The target is a DUF6879 domain-containing protein.

Target sequence: MTWVNRGEEFAALFTGFRHSMWRWECQGTYHEPGEREPFRQWQEGRPYNGFLDRWLARVRQFRSEGKTLERVRMVTEPPTEYLRWMFTVTPLNVAAGEDIRWISESDARALGEMPEHDFYLFDDARVAIMRFDENGVLGAEVTEDPRVVADHRRWRDRVWSVATAHAESQYATARSP

Starting minibinder sequence: MTNLRYYTPSQKVVVRFAERFAAKIREAGDDPGTADVAALFRRLETDADVMIYYGASPADLRRLLERLEAAEAEWDRLR

In silico complex, binder last:
Amino acid sequence: MTWVNRGEEFAALFTGFRHSMWRWECQGTYHEPGEREPFRQWQEGRPYNGFLDRWLARVRQFRSEGKTLERVRMVTEPPTEYLRWMFTVTPLNVAAGEDIRWISESDARALGEMPEHDFYLFDDARVAIMRFDENGVLGAEVTEDPRVVADHRRWRDRVWSVATAHAESQYATARSP
Amino acid sequence: MTNLRYYTPSQKVVVRFAERFAAKIREAGDDPGTADVAALFRRLETDADVMIYYGASPADLRRLLERLEAAEAEWDRLR
Repeated sequence: MTWVNRGEEFAALFTGFRHSMWRWECQGTYHEPGEREPFRQWQEGRPYNGFLDRWLARVRQFRSEGKTLERVRMVTEPPTEYLRWMFTVTPLNVAAGEDIRWISESDARALGEMPEHDFYLFDDARVAIMRFDENGVLGAEVTEDPRVVADHRRWRDRVWSVATAHAESQYATARSP
Repeated sequence: MTNLRYYTPSQKVVVRFAERFAAKIREAGDDPGTADVAALFRRLETDADVMIYYGASPADLRRLLERLEAAEAEWDRLR
């Protein structure tokens, strides 16, 4: 595996894929710097979604190029405050063209072995295993090793088959505080 | 177009540059002579947005800005 640092190397993963980007999100809370102030404002009853504007523009660009953007978000039981926030934000991502699905922690466990690490699968052939610290993404371990890719493709197929699309989920009616 | 209130100084510089360059490309319209530079700009713009979202360092953002500046210089030569 090759390590890529947070910054330009990590960002290059998002310009380097040609067809598809798939993500497993399995942490209950994330600490990304770009989300800190918006999360605090949401907690205080003053939601601010402008932090997503540039990412949503990138999503629309990718979709206009025929690329697919898909992910599954695991929900802790009970949901963390971060996840409660994400229930209210996710409609924006979906409207821009991401296919975002949910699975409860107990339902994920019932599938058997699922990884405890977040990952991206790019073009069905490249895995980026995400590593985090208290300041968000530290970097990723990237590989095209067929055995590692096959394991992650199997995990993707397993969870994707049972995860519930946001609009059809119990979380689609979430409200800001 | 972007509300920059919550951006760091390093992030603001990158975003403002990218928005100005994007406007310049739009004003010029489609031109085969600059198509490669326009494609490079789109890649650098995506890099910028991801780097800002994931909290890249001022040093990383400066290196990205240098690439944006080089792309604009090439754009100006080809125009």

Every complex described here is a computed model, and every binding outcome is predicted from such models rather than measured.

## Trial 1: T2N, R43H, E45F

The starting design is the first baseline, the best binder so far. Its loop residue T2 rests against target R54. In helix 2, R43 grazes target T15, and E45 forms salt bridges with target R54 and R58. Following T2N, R43H and E45F, how does binding compare?

It is predicted to be far worse, and the baseline stays. The model cannot place the variant reliably. Removing an acid from beside the target's arginines is a plausible cause, though the other mutations may contribute.

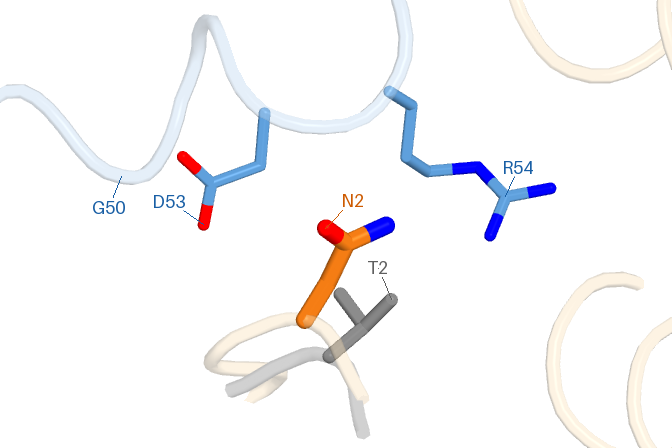
T2N near target G50, D53 and R54, with the old side chain gray, the new one orange and target residues blue. In every panel, a dashed line is a polar contact in that particular model; the discussion ignores those that don't recur across predictions.

## Trial 2: Y6H, D47N

Binder loop residue Y6 lies against target E37, Q41 and Y48, hydrogen bonding to Q41. In helix 2, D47 touches target A11, hydrogen bonds to target T15 and sits near the like charge of target E8. Could Y6H and D47N give a tighter hold?

No, the predicted hold stays similar, and neither is kept. H6 hydrogen bonds to target Y48 and touches F51, while N47 retains target A11 but loses the bond to T15. Relief of charge repulsion may offset the lost interactions.

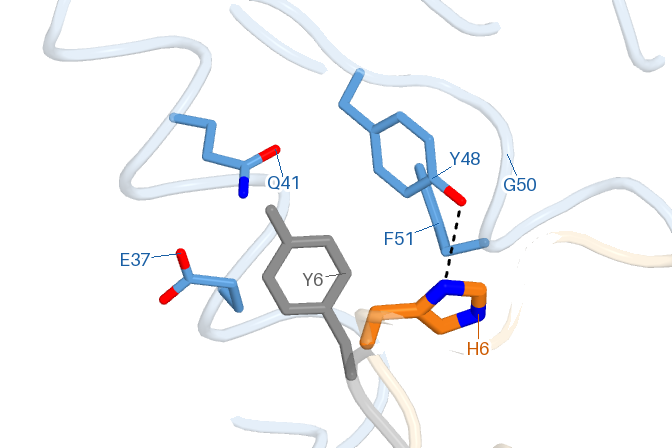
Y6H beside target E37, Q41, Y48 and F51.

## Trial 3: R67M

R67, in binder helix 3, forms a salt bridge with target E8. Would R67M leave the binder binding any differently?

Yes, far more weakly in the prediction, so R67 stays. No dependable bound arrangement emerges. Methionine is long but uncharged, which suggests that this baseline relies on positive charge near target E8.

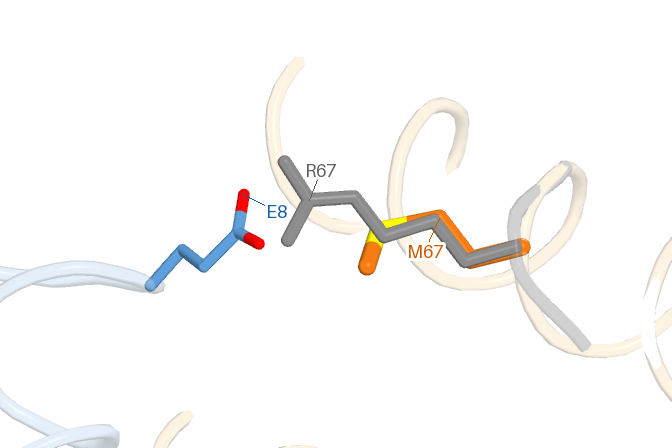
R67M beside target E8.

## Trial 4: Y54I

Y54, in binder helix 2, nestles against target F10, E32 and V137 and hydrogen bonds to target Y120. Following Y54I, how does the binder compare with the baseline?

It is predicted to bind far worse, and the mutation is dropped. Its placement is too uncertain to reveal new contacts. A shorter, branched side chain probably cannot fill this largely hydrophobic site as an aromatic ring does.

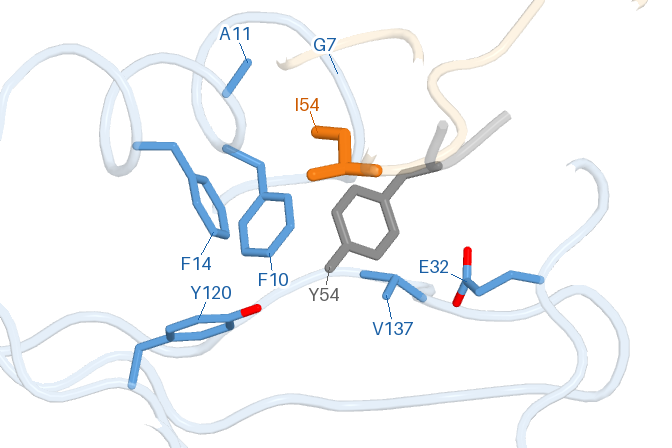
Y54I among target F10, F14, E32, Y120 and V137.

## Trial 5: N3D, D60S

Binder loop residue N3 only brushes target Y48, and D60 in helix 3 skims target R6 and G7. Could N3D and D60S tighten the hold?

Yes, the computed hold is tighter, and both enter the baseline. D3 leans on target Y48 and hydrogen bonds to it, and binder R5 meets the same ring. S60 grazes target E8, which gains a salt bridge from binder R63. Better loop anchoring, less negative charge near target E8, or both could explain the gain.

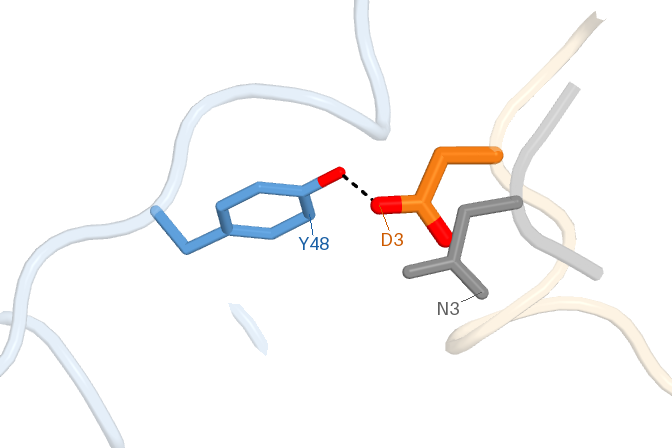
N3D beside target Y48.

## Trial 6: I25V, D47Q, L64I

I25, in binder helix 1, has no lasting target contact. D47 touches target A11, and L64 in helix 3 just reaches target E8. Would I25V, D47Q and L64I change binding?

Yes, the variant is predicted to bind more strongly and becomes the baseline. Q47 keeps target A11 and hydrogen bonds to the backbone of target E8, while V25 and I64 add no contacts. Replacing an acid near target E8 may help, although D47Q is not tested alone. The gain comes despite the loop losing some contact with target Y48.

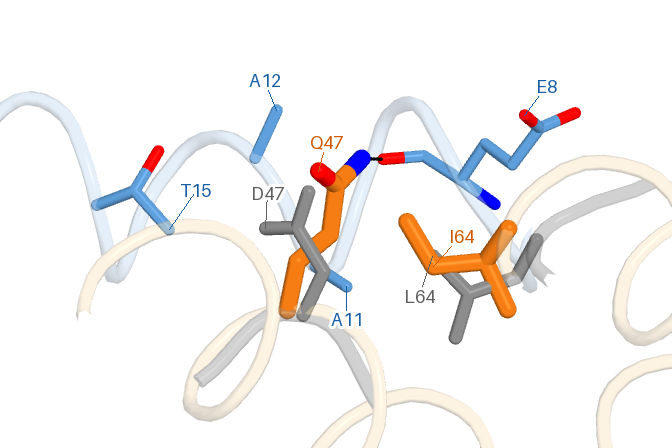
D47Q and L64I near target E8, A11, A12 and T15.

## Trial 7: T46E

T46, in binder helix 2, fits among target F14, T15, R58 and F62. After T46E, how does binding compare with the baseline?

Predicted binding is far worse, so T46 stays. E46 gains a salt bridge to target R58, but loses target F14 and F62 and approaches the like charge of target E65. The ion pair apparently cannot repay the cost of bringing a carboxylate into a partly hydrophobic site.

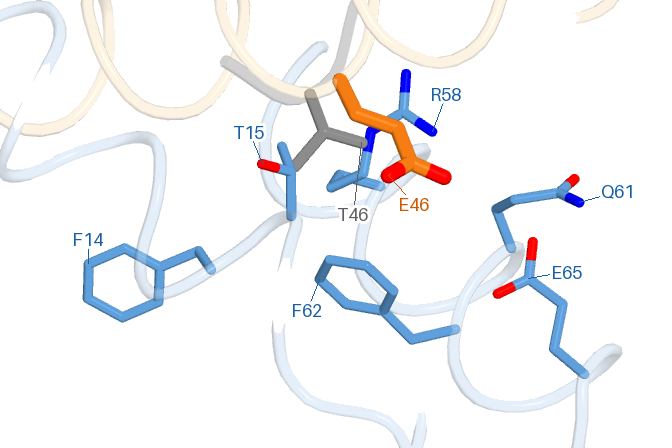
T46E among target F14, T15, R58, F62 and E65.

## Trial 8: T46F, Y54L, I64R

Binder T46 contacts target F14, T15, R58 and F62; binder Y54 contacts target F10, E32 and V137; and I64 skims target E8. Could T46F, Y54L and I64R give a firmer grip?

No, the modelled grip is much looser, and none is kept. R64 forms a salt bridge with target E8, but F46 loses target F14, and L54 touches target F10 and F14 without reaching E32 or V137. Excess bulk at binder position 46 and the missing ring at 54 are both plausible causes.

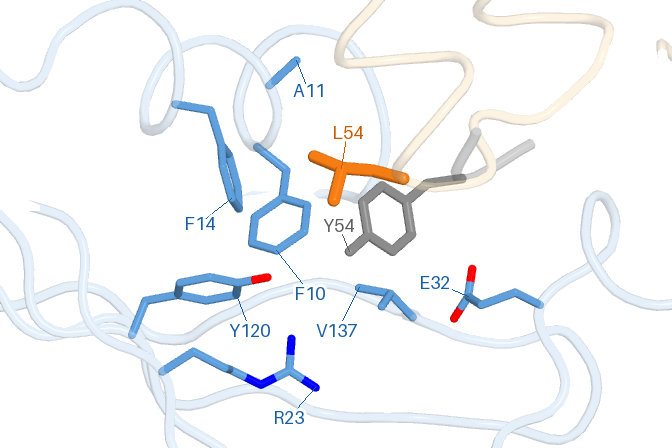
Y54L among target F10, F14, E32 and V137.

## Trial 9: Y6R, A56T, I64Y

Binder Y6 lies along target E37, Q41 and Y48. Loop residue A56 brushes target G7, and I64 brushes target E8. Would Y6R, A56T and I64Y make any difference to binding?

Yes, it is computed to be far weaker, and the baseline stands. R6 touches target E37 and hydrogen bonds to Y48 but loses Q41, while T56 and Y64 remain marginal. Binder T2 and V15 come away from target R54. The mutations may together shift how the binder sits, with no single one clearly responsible.

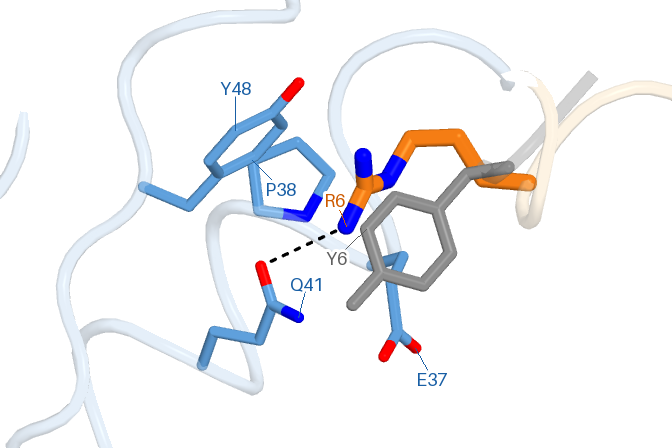
Y6R beside target E37, P38, Q41 and Y48.

## Trial 10: Q47E, Y54F

Binder Q47 meets target A11 and the backbone of E8, while binder Y54 rests on target F10, E32 and V137. Following Q47E and Y54F, how does the binder compare?

It is predicted to bind comparably, so the baseline is unchanged. E47 lies against target A11, A12 and T15, hydrogen bonding to T15. F54 contacts target F10, F14 and V137, suggesting that the ring matters more than the hydroxyl. Binder R67 loses its salt bridge to target E8, so that pairing appears dispensable here.

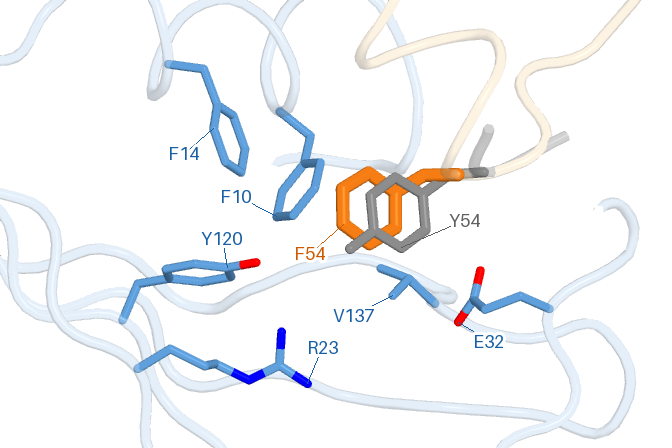
Y54F among target F10, F14, Y120 and V137.

## Trial 11: Y7K, D49L

Binder loop residue Y7 grazes target R54, and D49 in helix 2 forms salt bridges with target R54 and R58. Could Y7K and D49L strengthen the hold?

No, the predicted hold is looser, and both are discarded. K7 has no persistent contact. L49 rests against target R54 and W55 but cannot pair with a charge. The lost salt bridges are the likeliest cost, though Y7K may share the blame.

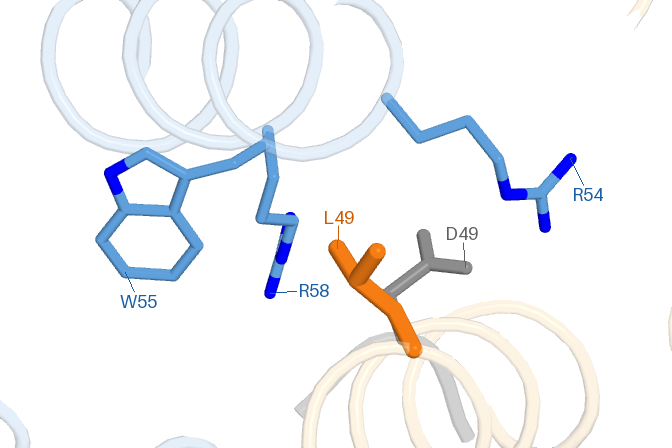
D49L beside target R54, W55 and R58.

## Trial 12: Y6N, T46I, Y54F

Binder Y6 touches target E37, Q41 and Y48; T46 sits among target F14, T15, R58 and F62; and Y54 meets target F10, E32 and V137. Would Y6N, T46I and Y54F alter binding?

No, predicted binding is essentially the same, and the baseline remains. I46 and F54 preserve their predecessors' contacts, probably because isoleucine branches like threonine and phenylalanine keeps the ring. N6 retains only target E37, but binder D3 and R5 engage target Y48, which may compensate.

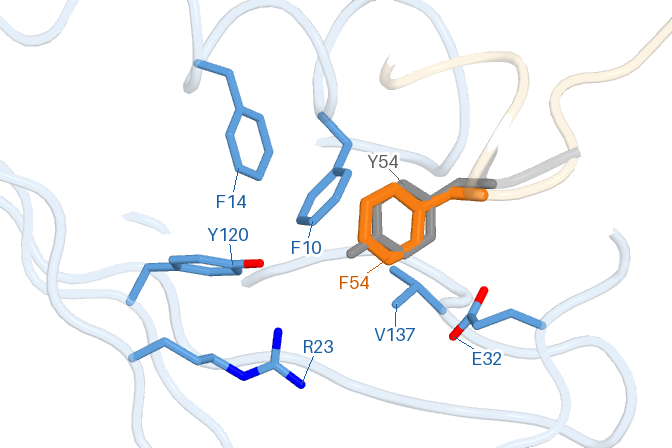
Y54F near target F10, R23, E32 and V137.

## Trial 13: Y6F, R43D, G55S

Binder Y6 hydrogen bonds to target Q41 and touches E37 and Y48. Binder R43 rests on target T15, and loop residue G55 skims target R6 and P33. With Y6F, R43D and G55S, how does binding compare?

It is predicted to be better, and all three join the baseline. F6 gives up the hydrogen bond but adds target P38 to its contacts. D43 keeps target T15, S55 settles against target P33, and binder D3 and R5 engage target Y48. Closer packing by both loops may explain the gain, but no mutation can be credited alone.

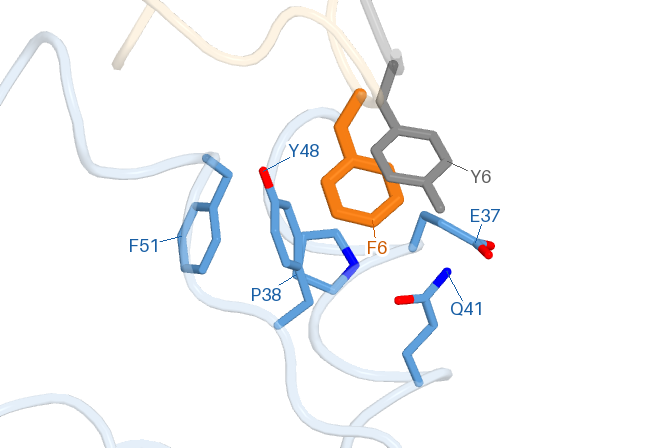
Y6F beside target E37, P38, Q41 and Y48.

## Trial 14: R26E

R26, in binder helix 1, makes no sustained contact with the target. Could R26E give a tighter hold?

No, the computed hold stays similar, and R26 is retained. E26 also lacks a target partner, so the charge reversal is probably too remote to matter.

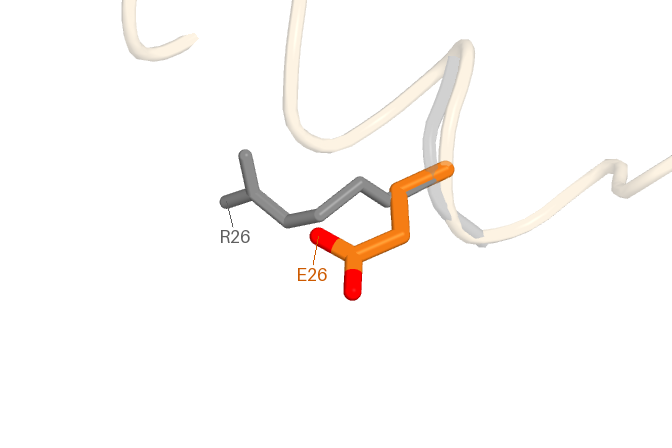
R26E, with no target residue near enough to draw.

## Trial 15: F6D, S55D, S60T

Binder F6 covers target E37, P38, Q41 and Y48. S55 touches target P33, and S60 now hydrogen bonds to target E8. Would F6D, S55D and S60T leave binding any different?

Yes, it is predicted to be weaker, and none is carried forward. D6 loses the ring's packing and puts negative charge near target E37, a likely penalty. D55 still touches target P33, while T60 meets target G7 and E8 without the hydrogen bond, which may add to the cost.

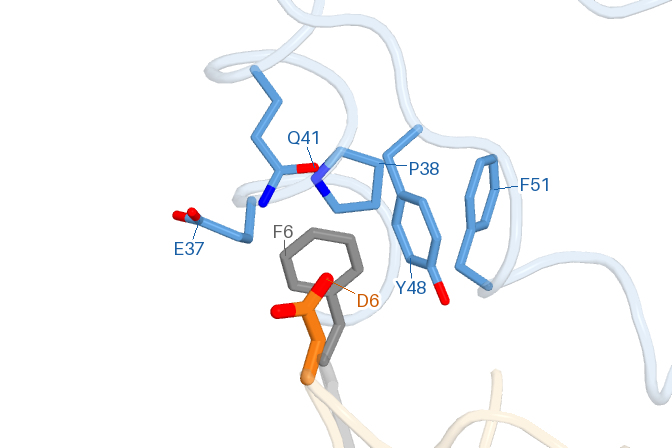
F6D near target E37, P38, Q41 and Y48.

## Trial 16: R5V, M51T

Binder loop residue R5 leans on target Y48, and M51 in helix 2 spans target G7, E8 and A11. Following R5V and M51T, how does the binder compare with the baseline?

It is expected to bind far worse, and the baseline stays. The model finds no trustworthy placement. Both replacements are short and branched and may fail to reach their partners, but their effects cannot be separated.

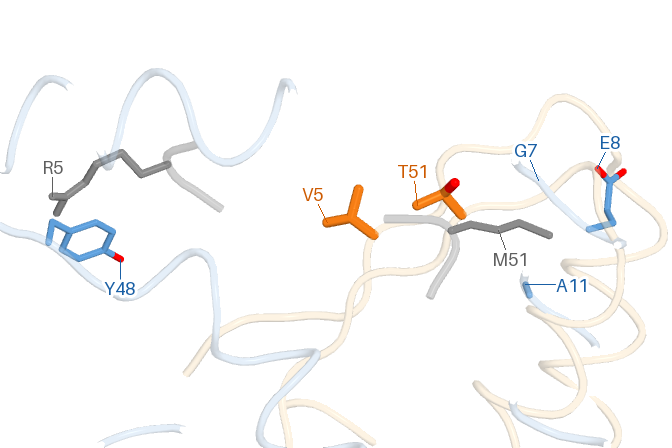
M51T and R5V, overlaid on the earlier design's pose, near target G7, E8, A11 and Y48.

## Trial 17: V13A

V13, in binder helix 1, has no regular contact with the target. Could V13A tighten the hold?

Yes, the predicted hold is tighter, and V13A is kept. A13 has no target partner either, so its own contacts do not explain the result. Binder T2 gains target D53, and D3 trades its earlier bond to target Y48 for backbone hydrogen bonds with target Y48 and D53. The smaller side chain may let the N-terminal loop settle differently.

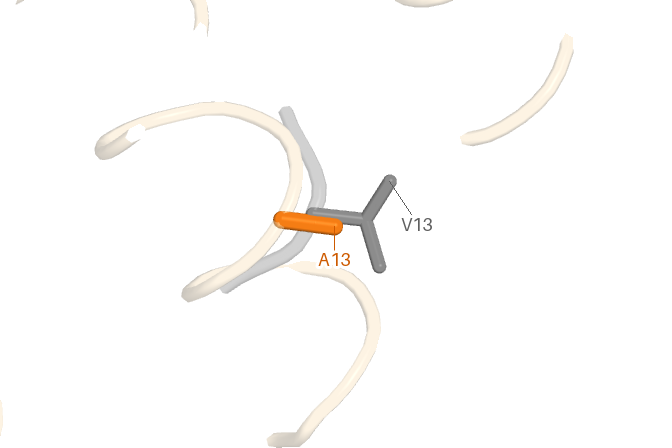
V13A, with no target residue close enough to show.

## The resulting design

The best design comes from trial 17 and carries N3D, Y6F, V13A, I25V, R43D, D47Q, G55S, D60S and L64I. It is predicted to bind far better than the start, with a confidently modelled interface.

Final sequence: MTDLRFYTPSQKAVVRFAERFAAKVREAGDDPGTADVAALFRDLETQADVMIYYSASPASLRRILERLEAAEAEWDRLR

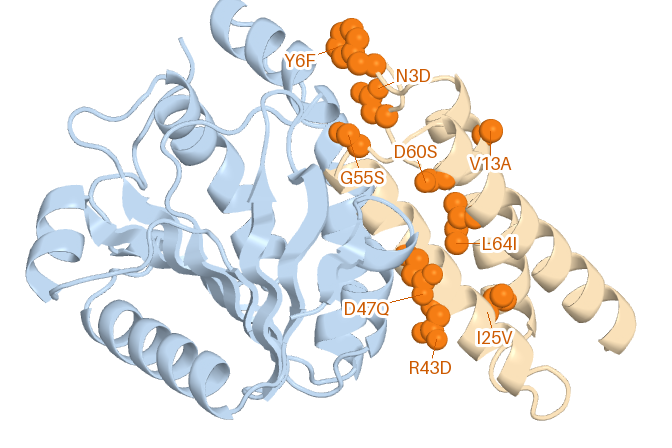
The final complex, with the target pale blue, the binder pale orange and side chains that differ from the start as orange spheres.

What does this target want from a binder? The predictions favor an interface built on helix 2. Binder position 46 suits a compact, branched residue, threonine or isoleucine, against target F14 and F62. Position 54 suits an aromatic ring against target F10 and V137. Between them, binder V50 and M51 cover the surface around target A11, while the acids E45 and D49 pair with target R54 and R58.

Around that core, the predictions favor an N-terminal loop seated on target Y48, with D3, R5 and an uncharged residue such as phenylalanine at binder position 6. Near target E8, they favor a neutral serine at binder position 60 and an arginine from helix 3.

The changes to avoid are glutamate at binder position 46, an aliphatic residue at 54 and methionine in place of R67. Evidence from combined mutations, which is less certain, also argues against a bulky ring at 46, a charge at 6, hydrophobic replacements at 45 or 49, and shorter side chains at 5 or 51. In these models, a new salt bridge does not make up for lost hydrophobic packing in the core.